# A nanobody against a YlbF family regulator

The target was a YlbF family regulator from Oceanidesulfovibrio, possibly a single domain of it.

Target sequence: MPRSNALKTLLEDAARSVRDHETAARVALERGEKSAYLSALVAKCELLEDLPDQIDALPEEDALPGLGRAREAALSMSRRASQALSLESPFFMANLLYPEHYEEGQQNELEVLIDELFS

Starting nanobody, numbered sequentially along the chain: EVQLLESGGGLVQPGGSLRLSCAASGRTPGIKVMGWFRQAPGKGREFVATIELLVSSAYYGDSVKGRFTISRDNSKNTAYLQMNSLRAEDTAVYYCAAGGFRPGSGRSTSGYDYWGQGTQVTVSS

The two are predicted to dock like this:
């Protein structure tokens, strides 16, 4: 087992960055700053769009038991991010990673994936 | 501290139209989304539509997409639901909801802090 577990670190950093972008969007929304709000949502989507490529660049991909599942999940997230960007839909961007029955305080889809892979 | 008042419900024939209104009053600067839910007899509450107010970004439940339009009045905290091509299965009590922004907000009842009393829409078949 890798000492640092590069896949876990990659996914945790991505999940943290998603939350940082969402916080920036919330702050912009509270201030009525339309351009900043949209830019933060776009940044969230572009991060997720790139995630499969980041996973593919990992040096030990064949040695990690959860890698295939992580890549499949990342591809699904990336496709949805690309759709939200193409539609130019702030609602889809904001709700990416959040299922219809999501309740405040619960984990999002990426955070759930991390727990399922590394708990 | 926020009051929501629905209006516009009633009886309508299949294929007809109705326009629901929801006026928000009180401490409204904290309201960032407004939406509509409905509850038919013997069923759970169903998401209908939502609008994020800053950018007027709307989203619709699958059962109403293409027939219903949510909008807002720029001069006041009022949301509208234009319902066209009404069907018997649209018969329900329609509830207005409002709240602040949260991740995943807009499609779930937990995303809304304030609720109206409901207005009945009946589509006679």
């Amino acid at each position: 087992m890798p000492r640092s577990n590069a896949l876990k670190t990659l996914l945790e950093d991505a999940a943290r960055s998603v939350r940082d972008h969402e916080t920036a969007a919330r702050v912009a929304l509270e201030r009525g700053e339309k351009s900043a709000y949209l830019s933060a949502l776009v940044a969230k989507c572009e991060l997720l769009e790139d995630l499969p490529d980041q996973i593919d660049a990992l040096p030990e991909e064949d040695a990690l038991p959860g890698l295939g599942r992580a890549r499949e999940a990342a591809l699904s997230m990336s496709r949805r991010a690309s759709q939200a960007l193409s539609l130019e839909s702030p609602f889809f961007m904001a709700n990416l990673l959040y299922p219809e029955h999501y309740e405040e305080g619960q984990q999002n889809e990426l955070e759930v994936l991390i727990d399922e892979l590394f708990s | 501290e926020v009051q929501l008042l629905e209006s516009g419900g009633g009886l309508v024939q299949p294929g007809g139209s109705l326009r629901l209104s929801c006026a928000a009053s009180g401490r409204t600067p904290g309201i960032k989304v407004m939406g509509w839910f409905r509850q038919a007899p013997g069923k759970g509450r169903e998401f209908v539509a939502t609008i994020e107010l800053l950018v007027s970004s709307a989203y619709y439940g699958d059962s109403v997409k293409g027939r219903f339009t949510i909008s807002r009045d720029n001069s006041k905290n009022t949301a509208y639901l234009q319902m066209n091509s009404l069907r018997a299965e649209d018969t329900a009590v329609y509830y207005c909801a409002a709240g602040g922004f949260r991740p995943g907000s807009g499609r779930s009842t937990s995303g809304y802090d304030y609720w109206g009393q409901g207005t009945q829409v009946t589509v006679s078949s």

All structures and effects described here come from computational prediction, and real binding may differ.

## CDR3 and the target's helices and loop

The first step modeled F101W in the binder's CDR3, and it appeared to enhance binding greatly. Phenylalanine had rested against the target's R26, L29 and A94. Tryptophan kept these contacts and extended to A25, Y37 and L41, while the binder's E52 reached target L29 and its P103 reached target E22. The larger ring probably filled the space between the helices more completely. This variant became the parent sequence.

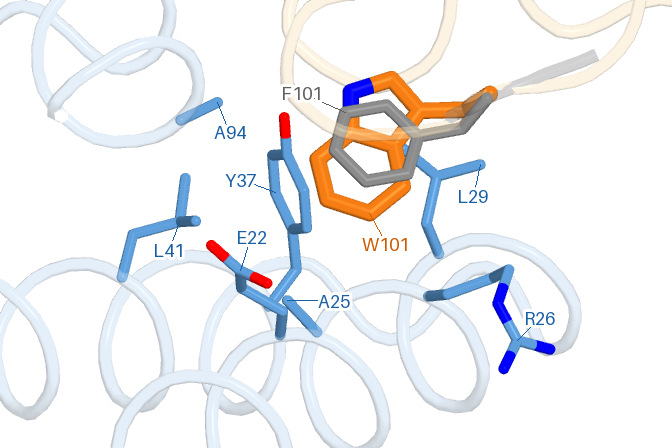
F101W among target residues A25, R26, L29, Y37, L41 and A94, with the old side chain in gray, the new one in orange and the target's residues in blue. These views use one predicted model apiece and draw its polar contacts as dashes; the text goes by what most predictions agree on, which may be fewer bonds.

Carrying R107L, also in CDR3, the nanobody was predicted to be a much weaker binder than the parent sequence. Arginine had lain against the target's F91 and E100 and donated a hydrogen bond to the backbone of Y98. Leucine preserved the packing but has no side-chain donor, which suggested that the polar tip mattered. The binder's E52 also lost touch with target L29. Arginine stayed.

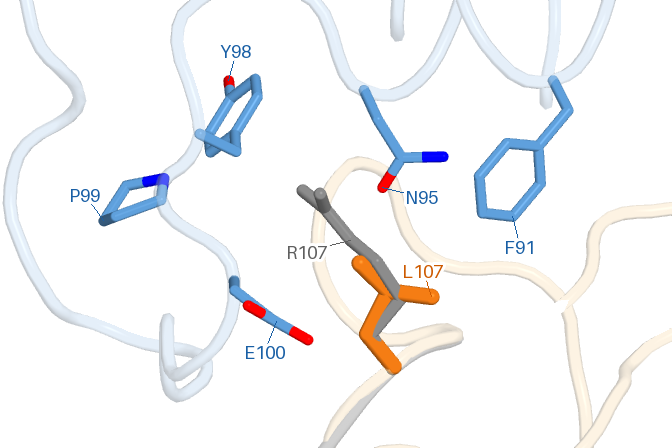
R107L with target residues F91, Y98 and E100.

As I read the prediction, S105P in CDR3 was a large loss for binding. Serine had only grazed the target's N95, and proline grazed N95 and Y102, so the contacts did not explain the result. Proline restricts the backbone and removes its amide hydrogen, and it may have disturbed the shape of the loop. The change was dropped.

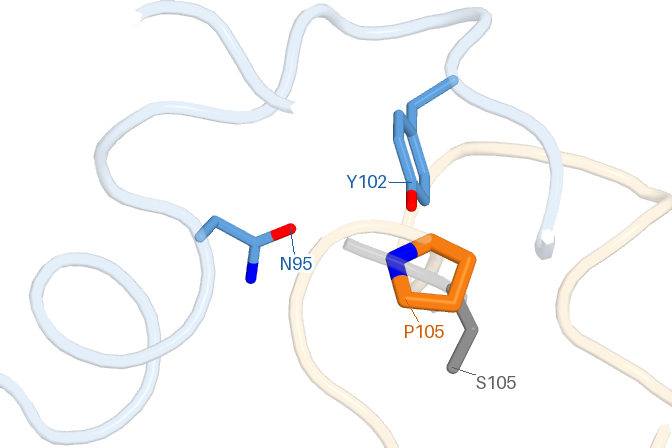
S105P near target residues N95 and Y102.

## CDR2 and the surface around target Y37 and F91

If V55D was made, binding was expected to be far poorer. The binder's valine had nestled against the target's K34, Y37 and P90. With aspartate, the model could not place the nanobody reliably, leaving no new contacts to interpret. A nearby lysine might seem to invite an acid, but pressing a charge against tyrosine and proline rings would carry a cost in lost hydration. Valine was retained.

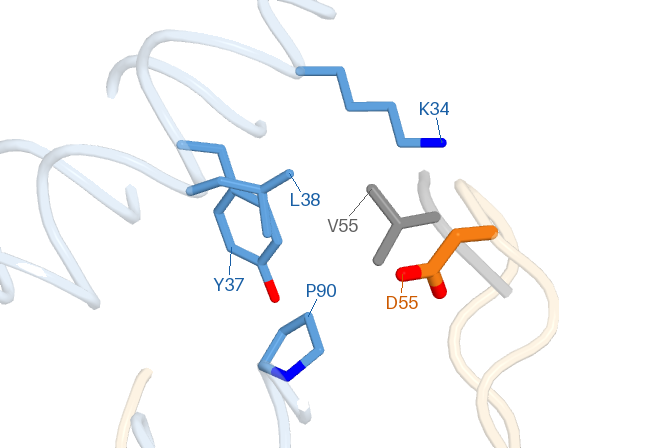
V55D with target residues K34, Y37, L38 and P90.

The next step modeled Y59Q, which appeared to impair binding severely. The binder's tyrosine had packed against the target's F91 and F92. Glutamine still met F91 and formed a hydrogen bond to N95, but it lost F92, and the binder's S57 lost its hydrogen bond to the F91 backbone. The new polar contact was apparently a poor exchange for a ring lying against aromatic neighbors, and tyrosine remained.

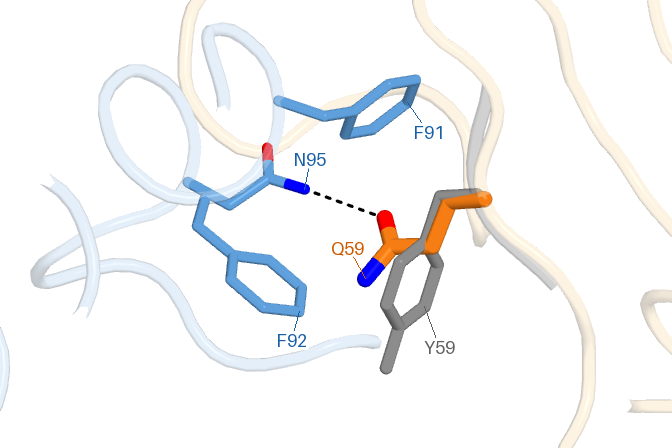
Y59Q with target residues F91, F92 and N95.

With E52I, the nanobody was predicted to bind more strongly than the parent sequence. Glutamate had touched the target's L29 and Y37, whereas isoleucine leaned on F91. The binder's R107 gained a hydrogen bond to the backbone of target P99, although W101 lost target L41 and S110 lost target E103. Replacing a charge in nonpolar surroundings with a side chain of this particular shape may have let the interface settle better. E52I joined F101W in the parent sequence.

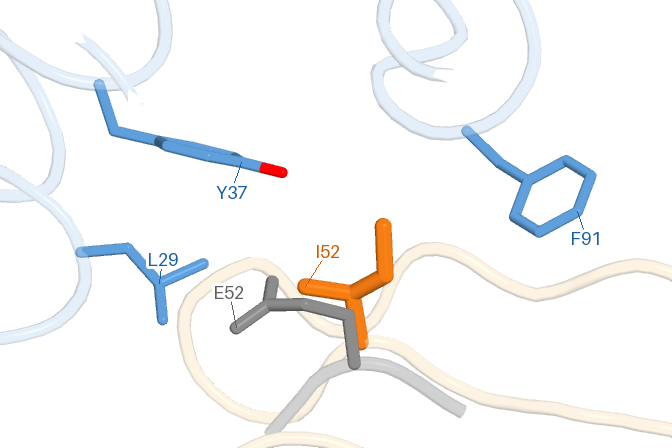
E52I with target residues L29, Y37 and F91.

## CDR3 along the target's Y98 to E104 loop

R107L was tried again on this new parent sequence, and I read the prediction as a heavy loss for binding. Here arginine had packed against the target's F91, N95 and E100 and hydrogen-bonded to the backbone at Y98 and P99. Leucine held on to F91 and E100 alone. The binder's W101 also lost target Y37, and its R102 no longer sat close to the like charge of target R26. Any relief from that repulsion seemed too small to make up for the missing hydrogen bonds, and the change was rejected.

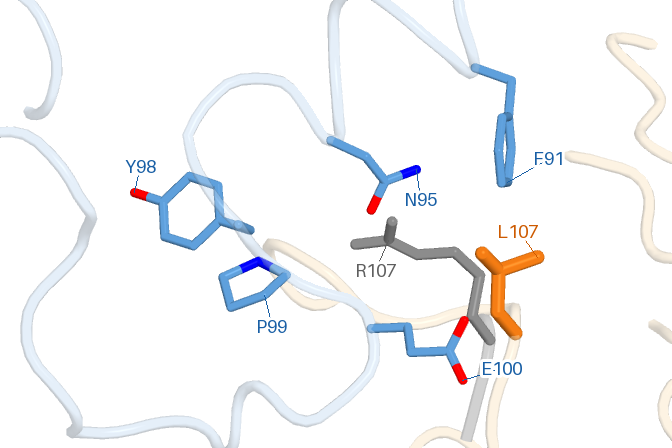
R107L in the E52I background, with target residues F91, N95, Y98, P99 and E100.

If R107T was made instead, binding was likely to be much poorer. Threonine scarcely brushed the target's F91 and E100 and made none of arginine's backbone hydrogen bonds. The binder's R102 also drew away from target R26. Threonine can donate a hydrogen bond, but it is short. Taken with leucine, it suggested that this position needed both reach and a donor at the tip, so R107 was kept.

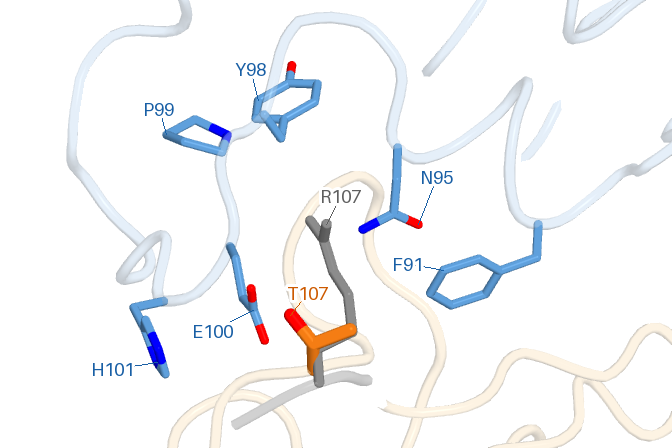
R107T with target residues F91, Y98, P99 and E100.

Modeling R102F in the binder's CDR3 gave an apparent gain in binding. Arginine had formed a salt bridge with the target's E104, but it had also pressed against the positively charged R26. Phenylalanine gave up the salt bridge and the R26 contact, and packed against the target's Y102 and E104. Removing repulsion and adding aromatic contact could each have helped, and this step could not separate them. A salt bridge need not be worth keeping when a like charge sits beside it. R102F was carried forward.

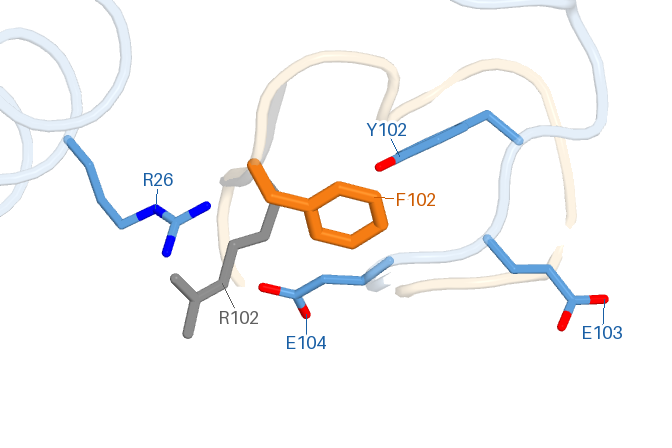
R102F with target residues R26, Y102 and E104.

## CDR3 between target E22 and Y98

Carrying P103M, the nanobody was expected to bind far more weakly than the parent sequence. Its proline had sat against the target's E22 and Y98, and methionine kept E22 but traded Y98 for A94. Losses spread along CDR3: W101 lost a hydrogen bond it had by then formed to target Y37, F102 left target Y102, and R107 left target N95. Proline had probably held the loop in a shape that served those neighbors, and it was retained.

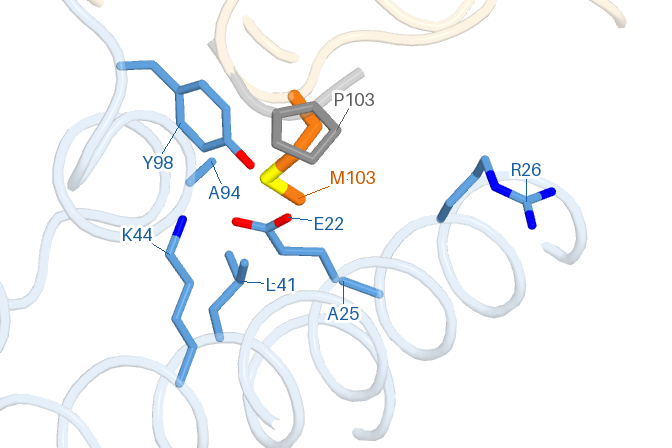
P103M with target residues E22, A94 and Y98.

To my eye, the prediction for P103F was a loss for binding too, though a smaller one. Phenylalanine maintained proline's contacts with the target's E22 and Y98 and added A25, L41 and A94, while the binder's W101 lost A25. The ring may have competed with tryptophan for space, and like methionine it lacked proline's backbone constraint. Touching more of the target was not enough, and the parent sequence stood.

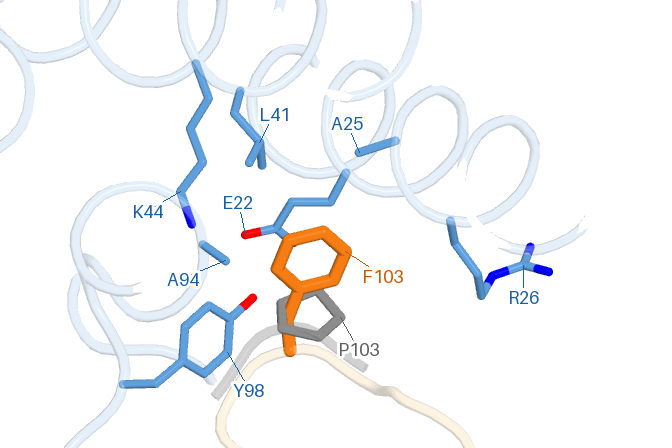
P103F with target residues E22, A25, L41, A94 and Y98.

## CDR2 and CDR3 at the aromatic patch

If Y59P was made in CDR2, binding was predicted to be much poorer. Proline touched the target's F91 but, unlike tyrosine, missed F92. The binder's W101 lost its hydrogen bond to target Y37, and R107 lost both its packing on N95 and its bond to the P99 backbone. Glutamine had also missed F92, which pointed to the value of a ring spanning the neighboring phenylalanines. Proline may have strained the backbone as well. Y59 stayed.

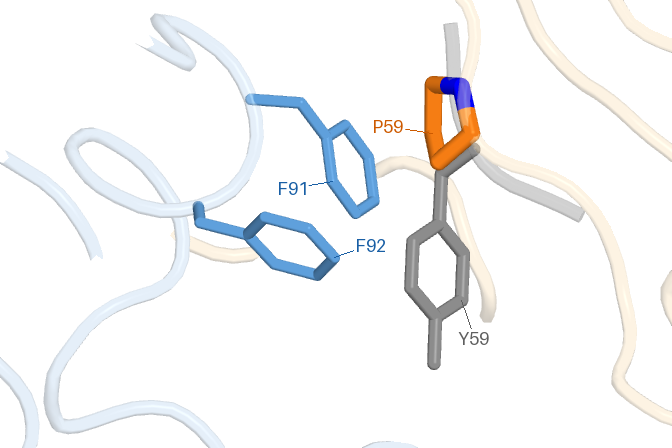
Y59P with target residues F91 and F92.

The reversion W101F was then modeled, and it appeared to impair binding. Tryptophan had contacted the target's A25, R26, L29, Y37 and A94 and hydrogen-bonded to Y37. Phenylalanine touched L29, F91 and A94, and it has no ring NH to donate. This agreed with the first step and supported a role for tryptophan's size, perhaps helped by its hydrogen bond. W101 was kept.

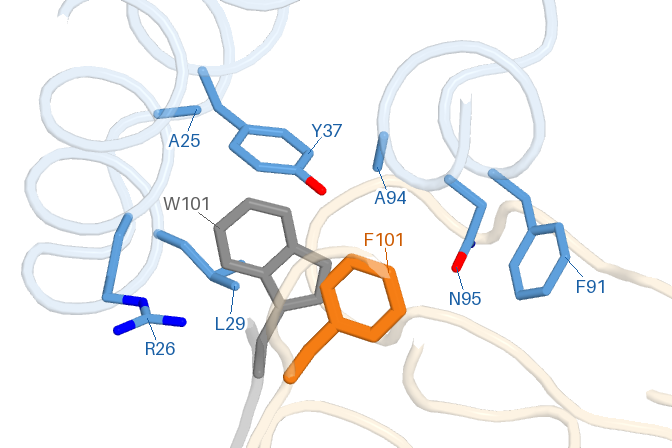
W101F with target residues A25, R26, L29, Y37, F91 and A94.

With I52L in CDR2, the nanobody was predicted to be a far weaker binder than the parent sequence. Both isomers packed against the target's F91, so the direct contacts did little to explain so large an effect. The binder's W101 did lose its hydrogen bond to target Y37. Leucine branches farther from the backbone than isoleucine and may have nudged the surrounding residues out of place. Hydrophobicity alone seemed insufficient, and isoleucine remained.

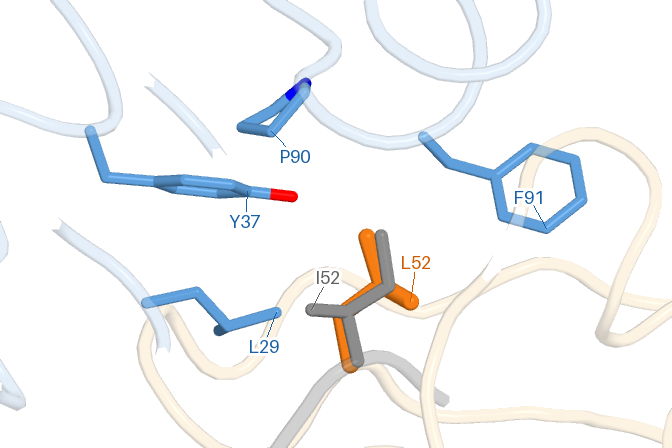
I52L with target residues L29, Y37 and F91.

I read the prediction for L54I, also in CDR2, as a non-event for binding. Leucine had lain against the target's L29, G32, K34 and Y37, and isoleucine kept all but Y37. This position seemed more forgiving of branching than position 52. With no clear gain, L54 stayed in the parent sequence.

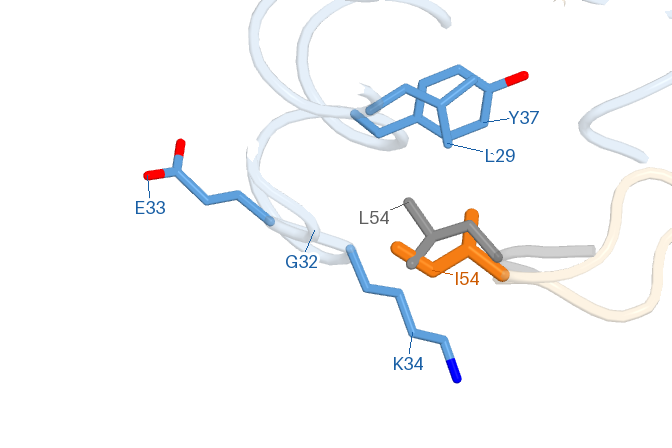
L54I with target residues L29, G32, K34 and Y37.

## The interface as a whole

The best design combined E52I, F101W and R102F. It had a confidently modeled interface and was predicted to bind far better than the starting nanobody.

Final sequence: EVQLLESGGGLVQPGGSLRLSCAASGRTPGIKVMGWFRQAPGKGREFVATIILLVSSAYYGDSVKGRFTISRDNSKNTAYLQMNSLRAEDTAVYYCAAGGWFPGSGRSTSGYDYWGQGTQVTVSS

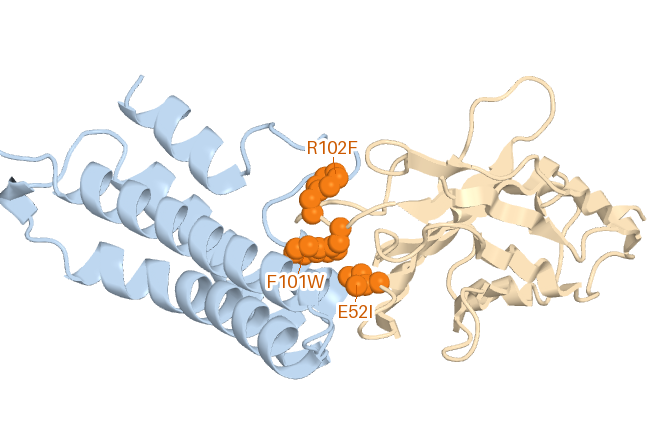
The whole final complex, with the target in pale blue, the binder in pale orange and the side chains that differ from the start as orange spheres.

The predictions favored a largely aromatic and aliphatic binding surface with a long polar anchor. In CDR3, they preferred tryptophan at 101 against the target's A25, R26, L29, Y37 and A94, and phenylalanine at 102 against the target's Y102 and E104. Proline suited position 103, and arginine at 107 supplied the reach and donors needed for the target backbone at Y98 and P99. In CDR2, they favored isoleucine at 52 beside target F91, leucine or isoleucine at 54, a small nonpolar valine at 55, and tyrosine at 59 across target F91 and F92.

The same predictions argued against acids at binder positions 52 and 55, leucine at 52, a positive charge at 102 close to target R26, and shorter side chains at 107. They also disfavored losing the aromatic ring at 59, introducing proline at 105, and replacing the proline at 103 with a bulkier residue, even one that touched more of the target.